The target was a DUF86 domain-containing protein from Enterococcus.

Target sequence: MIGMKEQLALTRILTLIEQIDGTVTRFGDGLSIFQSDVDFQNSVAFSLVQIGETVRNDLSQEFKEKYNAVQWDGYRMLRNALAHEYSQMDFEYLWESTKNPMNELRDYCQHILKENRN

Starting binder sequence: SRRLSRRRMRRILKLGITYFALYNSDASSDLINALEDIVDEDFDEDDDEEITLDELLDIVADSLADFIRDNPGDDVRAHLRAVQRIIRRLYRKA

The predicted pose of the binder on its target:
């Protein structure tokens, strides 16, 4: 069972994933495009920062232990890396994080919300 | 062998653990915590001692030895290889 704060957090994460999807559609779905366009990089990076911030502030340790098919702390750690060490960021790995990991996050957030609907 | 300060290796290790956690959803939270503890316990932000990549990877493996012994049913060795592969790649780009 999850509370209102956690339901709102999962909904915000899904909205942010939609924003990343929209950014990819707008700029072009390709690594070489992503590597060559700083606006594309910054838009994706800031959405990922907001996802990690939401995980850090709004998902309890109890929640993360119960719903453990996603490594939530990976998103908190990515937020920290993006906020503090952006100049050392590997943009190929960042691009890859928008693919299968993002699909897993989306699917799991949707699953949790569906499981907890009245 | 190319040597970097432990401070720079700390940054590589932190980022490597981050990408490992994102790409390996089957890794336990206890493993992720053990990896983060290496950063906090074995690497100071101001440590200028220089080490090689092999020394960094040995520190990671040695720090997890107790975890591997205590978790014999987990595929922790495959996860260790995965995190080391990411660290190697980040190191080459550093």
């Amino acid at each position: 069972m999850i509370g209102m704060k956690e339901q709102l957090a999962l909904t915000r994460i899904l909205t942010l994933i939609e924003q990343i999807d929209g950014t990819v559609t707008r700029f072009g779905d390709g690594l070489s495009i992503f590597q060559s366009d700083v606006d594309f990089q910054n838009s994706v990076a800031f959405s990922l920062v907001q996802i990690g911030e939401t995980v850090r502030n709004d998902l309890s340790q109890e929640f993360k232990e119960k719903y453990n098919a996603v490594q939530w702390d990976g998103y908190r750690m990515l937020r920290n890396a993006l906020a503090h060490e952006y100049s050392q960021m590997d943009f190929e790995y960042l691009w890859e994080s928008t693919k299968n990991p993002m699909n897993e996050l989306r699917d799991y957030c949707q699953h949790i919300l569906k499981e907890n609907r009245n | 062998s190319r040597r970097l300060s432990r401070r720079r290796m700390r940054r590589i290790l932190k980022l490597g653990i981050t990408y490992f956690a994102l790409y390996n959803s089957d890794a336990s939270s206890d493993l992720i915590n053990a990896l983060e503890d290496i950063v906090d316990e074995d690497f100071d932000e101001d440590d200028d001692e220089e080490i090689t990549l092999d020394e960094l990877l040995d520190i990671v493996a040695d720090s997890l030895a107790d975890f591997i012994r205590d978790n014999p049913g987990d595929d922790v060795r495959a996860h260790l290889r995965a995190v080391q592969r990411i660290i190697r790649r980040l190191y080459r780009k550093a």

All structures and binding outcomes here were predicted computationally, and none was measured in an experiment.

Trial 1 changed the binder's Leu22 to Tyr and Arg89 to Ala. The pair was predicted to weaken binding greatly, and the starting design stayed. In helix 1, Leu22 had rested against the target's Gly74, Tyr75 and Leu78. The tyrosine left Gly74, reached Pro101 and hydrogen-bonded to Ser97, while the binder's Tyr23 lost its contact with that serine. In helix 4, Ala89 gave up the salt bridge to target Glu92 and most of the packing against Tyr93. Crowding by the ring, loss of the arginine or both could have been responsible.

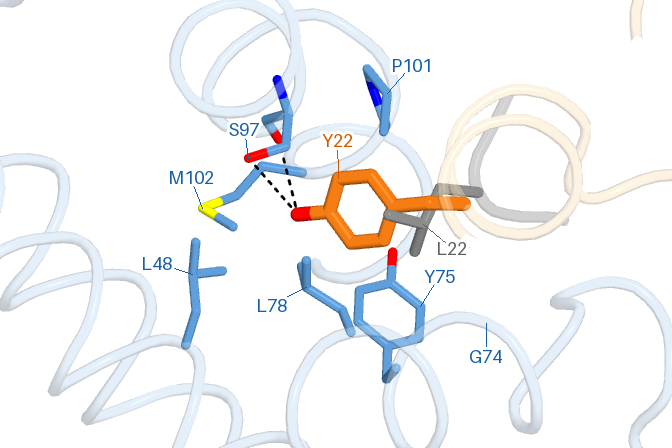
Leu22 to Tyr near target Tyr75, Leu78, Ser97 and Pro101, with the old side chain gray, the new one orange and target residues blue. The close-ups each come from a single predicted structure, whose polar contacts are dashed; some don't hold up in repeat predictions, and the text doesn't count them.

Trial 2 changed Leu15 to Gln in helix 1. The modelled interface improved, making this the best design so far. Glutamine kept the leucine's contact with target Met89 and added hydrogen bonds to the backbone of Gln88 and Asp90. The binder's Tyr19 also settled against Met89. The amide probably helped by satisfying backbone groups that a hydrocarbon side chain could not.

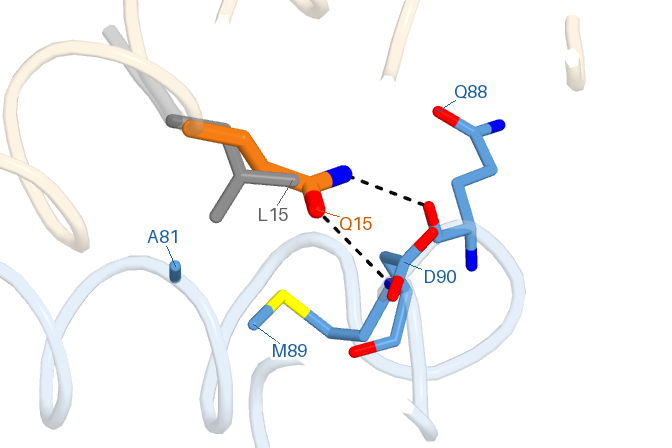
Leu15 to Gln beside target Gln88, Met89 and Asp90.

Trial 3 changed Ser29 to Asn in helix 2. Predicted binding was about the same, and serine stayed. Serine had only grazed target Gln71, and asparagine merely brushed Lys64, Glu65 and Gln71, so neither seemed to contribute much.

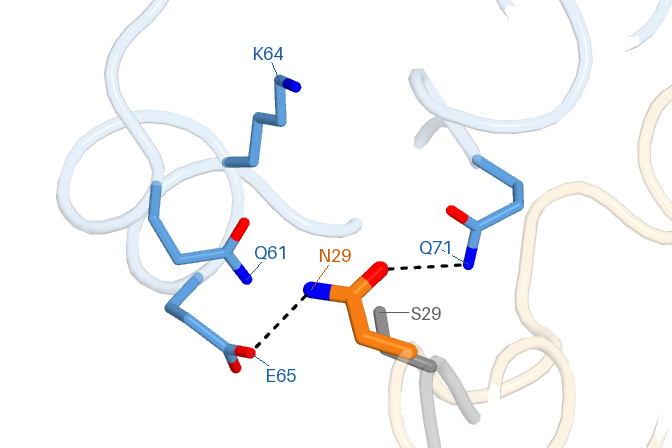
Ser29 to Asn with target Lys64, Glu65 and Gln71.

Trial 4 changed Thr18 to Ile and Tyr19 to Phe in helix 1. Together they were expected to help, and both were carried forward alongside Gln15. Like threonine, Ile18 lay against target Met77 and Leu78. Phe19 kept the ring's contacts with target Met89, Tyr93 and Leu94 but lost the hydrogen bond to the Asp90 backbone. Elsewhere, the backbone of binder Ser25 gained a hydrogen bond to target Gln71, and binder Leu22 lost touch with Leu78. Removing hydroxyls plausibly suited this largely hydrophobic surface, though neither mutation could be credited alone.

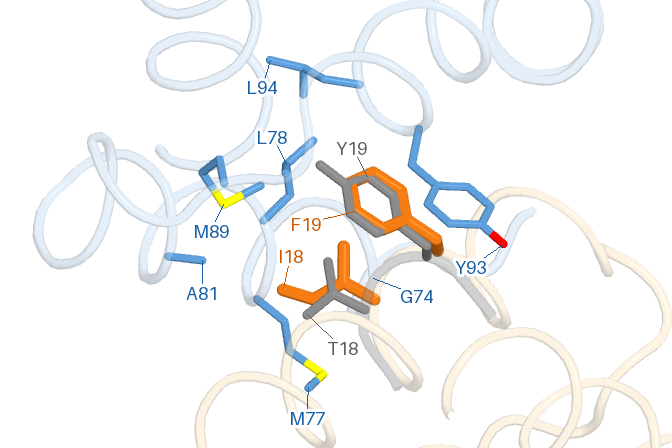
Thr18 to Ile and Tyr19 to Phe among target Met77, Leu78, Met89, Tyr93 and Leu94.

Trial 5 changed Lys93 to Arg in helix 4. The modelled interface held level, and lysine was retained. Both side chains formed salt bridges with target Asp90 and Glu92, although packing shifted from Asp90 to Glu92 and Tyr93. Either positive group apparently suited this acidic patch.

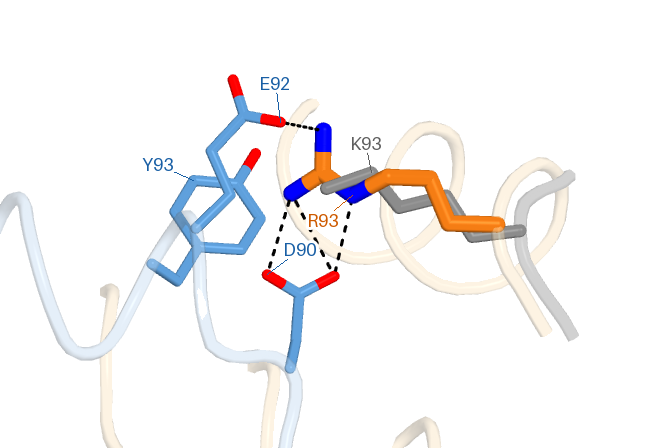
Lys93 to Arg beside target Asp90, Glu92 and Tyr93.

Trial 6 changed Arg89 to Lys. This was expected neither to help nor to hurt, and was not adopted. Lysine still leaned on target Tyr93 but lacked the salt bridge to Glu92. That bridge therefore seemed dispensable, perhaps because binder Lys93 also paired with Glu92.

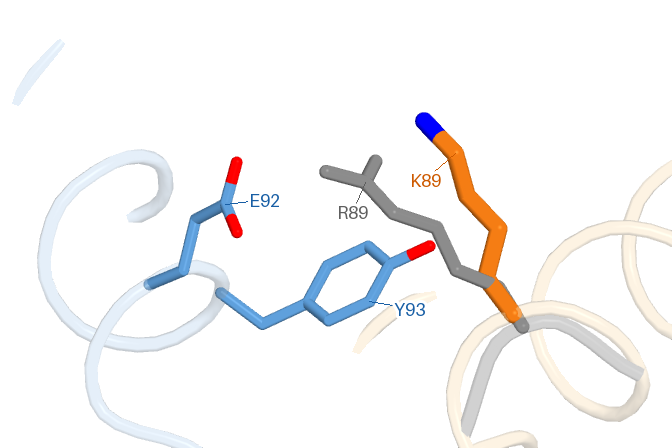
Arg89 to Lys with target Glu92 and Tyr93.

Trial 7 changed Ile32 to Tyr in helix 2. The mutation was predicted to impair binding and was dropped. Isoleucine had made only glancing contact with target Gln71 and Met77, and tyrosine skimmed Gln71 alone. These marginal contacts did not explain the decline.

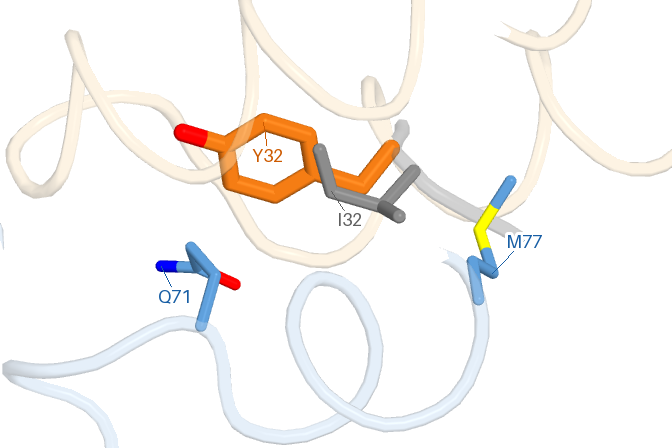
Ile32 to Tyr near target Gln71 and Met77.

Trial 8 changed Leu22 to Phe. The modelled interface deteriorated, so leucine stayed. Phenylalanine retained the contacts with target Gly74 and Tyr75 and extended to Leu78, Ser97 and Pro101. However, the binder's Tyr23 lost its packing against target Ser97 and its hydrogen bond to the Tyr93 backbone. As in trial 1, a ring here appeared to gain contacts at its neighbor's expense.

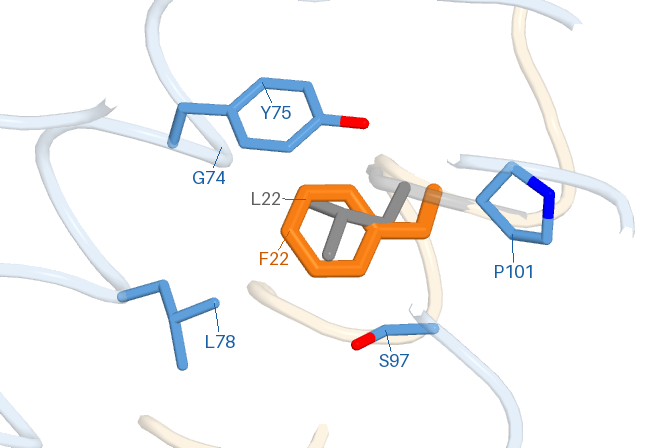
Leu22 to Phe among target Gly74, Tyr75, Leu78, Ser97 and Pro101.

Trial 9 changed Val76 to Ala in helix 4. Predicted binding hardly moved, and valine was kept. Neither residue made lasting contact with the target, consistent with a position outside the interface.

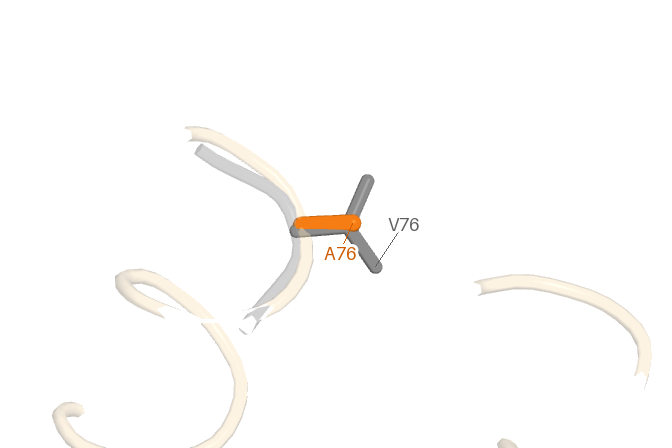
Val76 to Ala, with no target residue near enough to be drawn.

Trial 10 changed Gln15 to Arg. This was expected to hurt binding and was set aside. Arginine lay against target Glu85 and Gln88, hydrogen-bonded to their backbones and formed a salt bridge with Glu85. Binder Arg11 also gained a hydrogen bond to Gln88. Gone were the glutamine's hydrogen bond to the target's Asp90 backbone and its packing against Met89, suggesting that holding this loop mattered more than adding a charge pair.

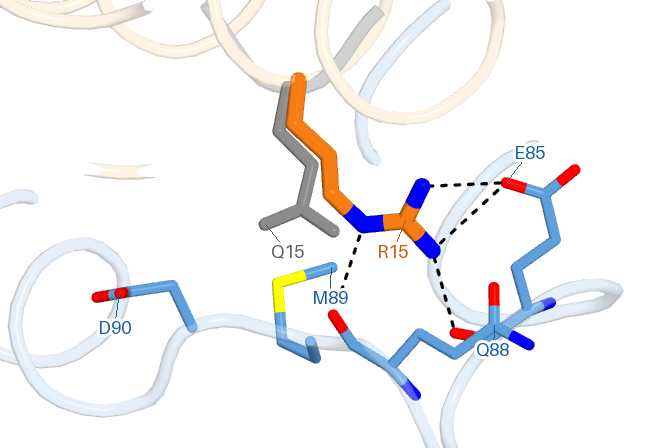
Gln15 to Arg beside target Glu85, Gln88, Met89 and Asp90.

Trial 11 combined Arg89 to Lys with Lys93 to Arg. Modelled binding was comparable to that of the best design so far, which stood. As in the separate trials, Lys89 touched target Tyr93 without bridging to Glu92, while Arg93 paired with Asp90 and Glu92. The acidic patch still had a positive partner, which probably sufficed.

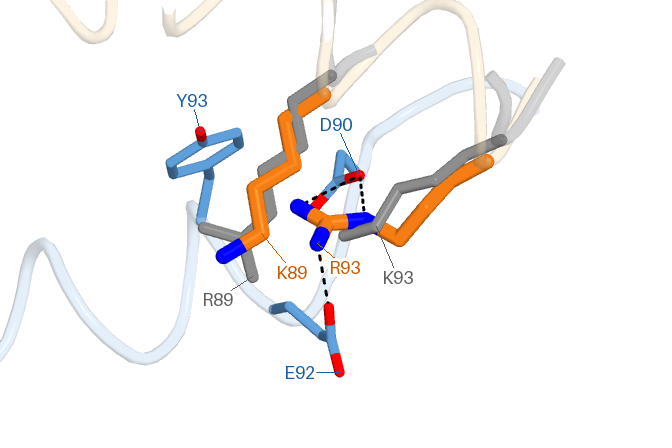
Arg89 to Lys and Lys93 to Arg with target Asp90, Glu92 and Tyr93.

Trial 12 changed Gln15 to Lys and Ile17 to Trp in helix 1. The modelled interface deteriorated sharply, and neither was kept. Lysine held the hydrogen bond to the target's Gln88 backbone but, like arginine, let go of Met89 and Asp90. Despite its size, tryptophan scarcely met target Met77, against which isoleucine had packed. Binder Arg11 lost its contact with target Glu85, and binder Ser25 its hydrogen bond to Gln71. New contacts from binder Ile32 to target Gln71 and from binder Arg89 to target Glu96 evidently did not compensate. The cost could not be assigned to either mutation alone.

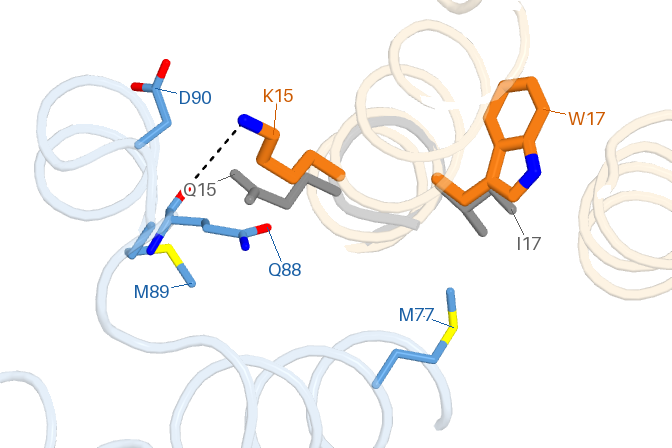
Gln15 to Lys and Ile17 to Trp near target Met77, Gln88, Met89 and Asp90.

Trial 13 changed Arg89 to Lys and Leu90 to Ile in helix 4. The pair left predicted binding essentially unchanged and was not carried forward. Lys89 again lacked the salt bridge to target Glu92, while Ile90 reproduced the leucine's packing against target Asp90 and Tyr93.

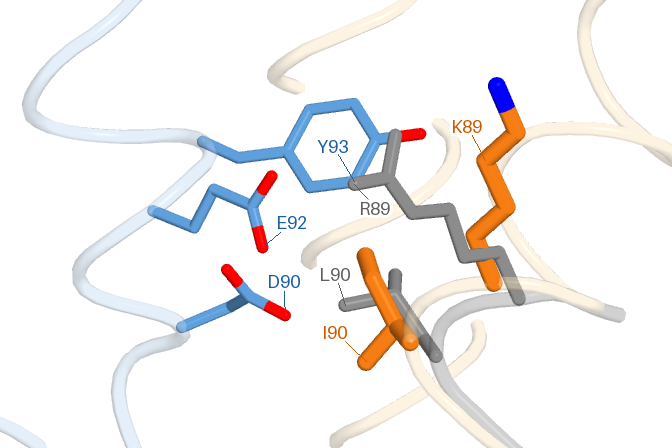
Arg89 to Lys and Leu90 to Ile beside target Asp90, Glu92 and Tyr93.

Trial 14 changed Leu22 to Ile. No real change in binding was predicted, and leucine remained. Isoleucine kept the contacts with target Gly74 and Tyr75 and added Leu78 and Pro101. Unlike the aromatic replacements, it cost binder Tyr23 no contacts, which may explain why it was tolerated.

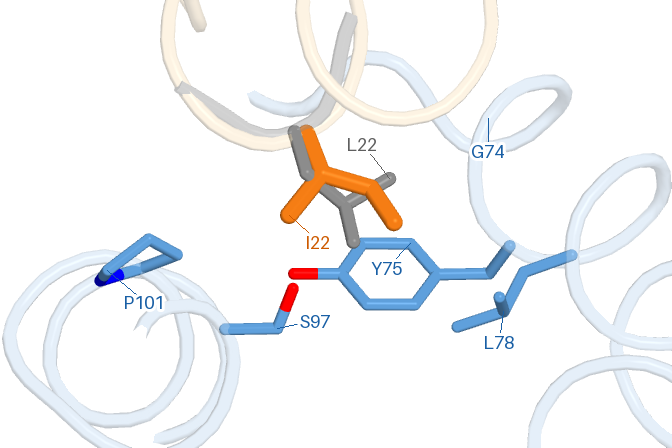
Leu22 to Ile among target Gly74, Tyr75, Leu78 and Pro101.

Trial 15 changed Phe19 to Leu. It was predicted to impair binding severely, so phenylalanine stayed. The ring had spanned target Met89, Tyr93 and Leu94, whereas leucine reached only Tyr93. The binder's Tyr23 also lost its packing against target Tyr93 and Ser97, and its hydrogen bond moved from the backbone of Tyr93 to that of Glu96. Binder Leu22 and Ile32 picked up target Pro101 and Gln71, respectively, without making up the loss. The ring seemed both to fill its own site and to keep Tyr23 seated a helical turn away.

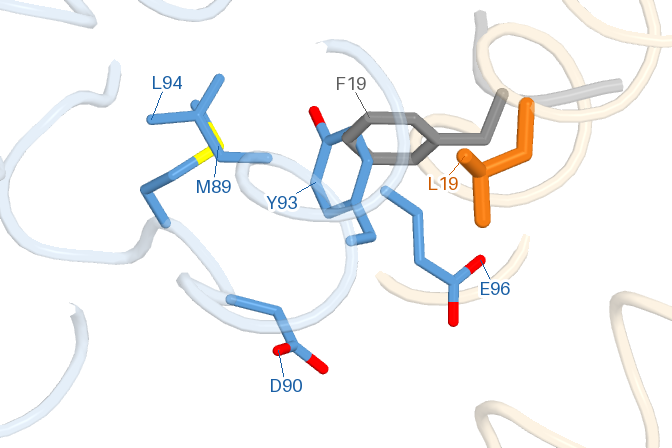
Phe19 to Leu with target Met89, Tyr93 and Leu94.

Trial 16 changed Leu90 to Ile alone. The modelled interface was about as good as before, and leucine was retained. Both isomers sat against target Asp90 and Tyr93, suggesting that branching mattered little here.

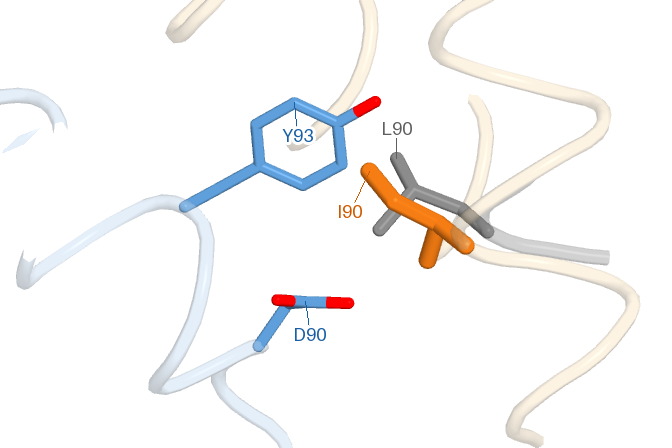
Leu90 to Ile beside target Asp90 and Tyr93.

The best design overall came from trial 4 and carried Leu15 to Gln, Thr18 to Ile and Tyr19 to Phe. It was predicted to bind far better than the starting design, and its interface was modelled with confidence.

Final binder sequence: SRRLSRRRMRRILKQGIIFFALYNSDASSDLINALEDIVDEDFDEDDDEEITLDELLDIVADSLADFIRDNPGDDVRAHLRAVQRIIRRLYRKA

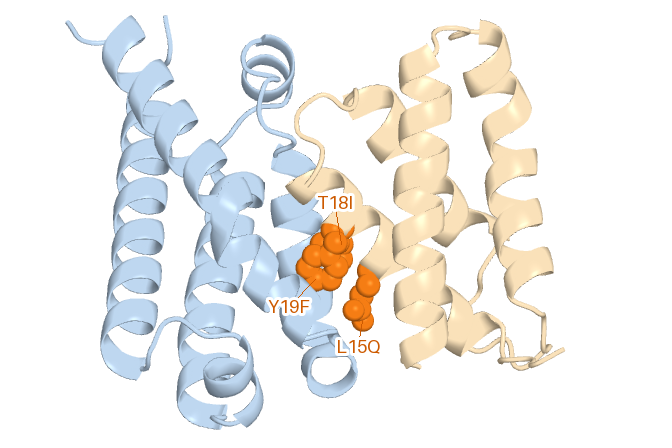
The whole final complex, with the target pale blue, the binder pale orange and side chains that differ from the start as orange spheres.

Against this target, the predictions favored an interface carried mainly by binder helix 1. Position 15 did best as glutamine, hydrogen-bonding to the target backbone at Gln88 and Asp90. Hydrophobic residues followed: Ile17 and Ile18 over the target's Met77 and Leu78 patch, an aromatic Phe19 across Met89, Tyr93 and Leu94, and leucine or isoleucine at 22, leaving binder Tyr23 settled against target Tyr93 and Ser97. Around this core, binder Lys14 and Glu36 paired with target Glu85 and Arg76, though neither was varied. Helix 4 accepted lysine or arginine at 89 and 93, near the target's acidic Asp90 and Glu92, and leucine or isoleucine at 90. The predictions disfavored a ring at 22, leucine at 19, arginine at 15, tyrosine at 32, and lysine at 15 combined with tryptophan at 17. Added contacts tended not to pay when they cost those of the binder's Gln15 or Tyr23.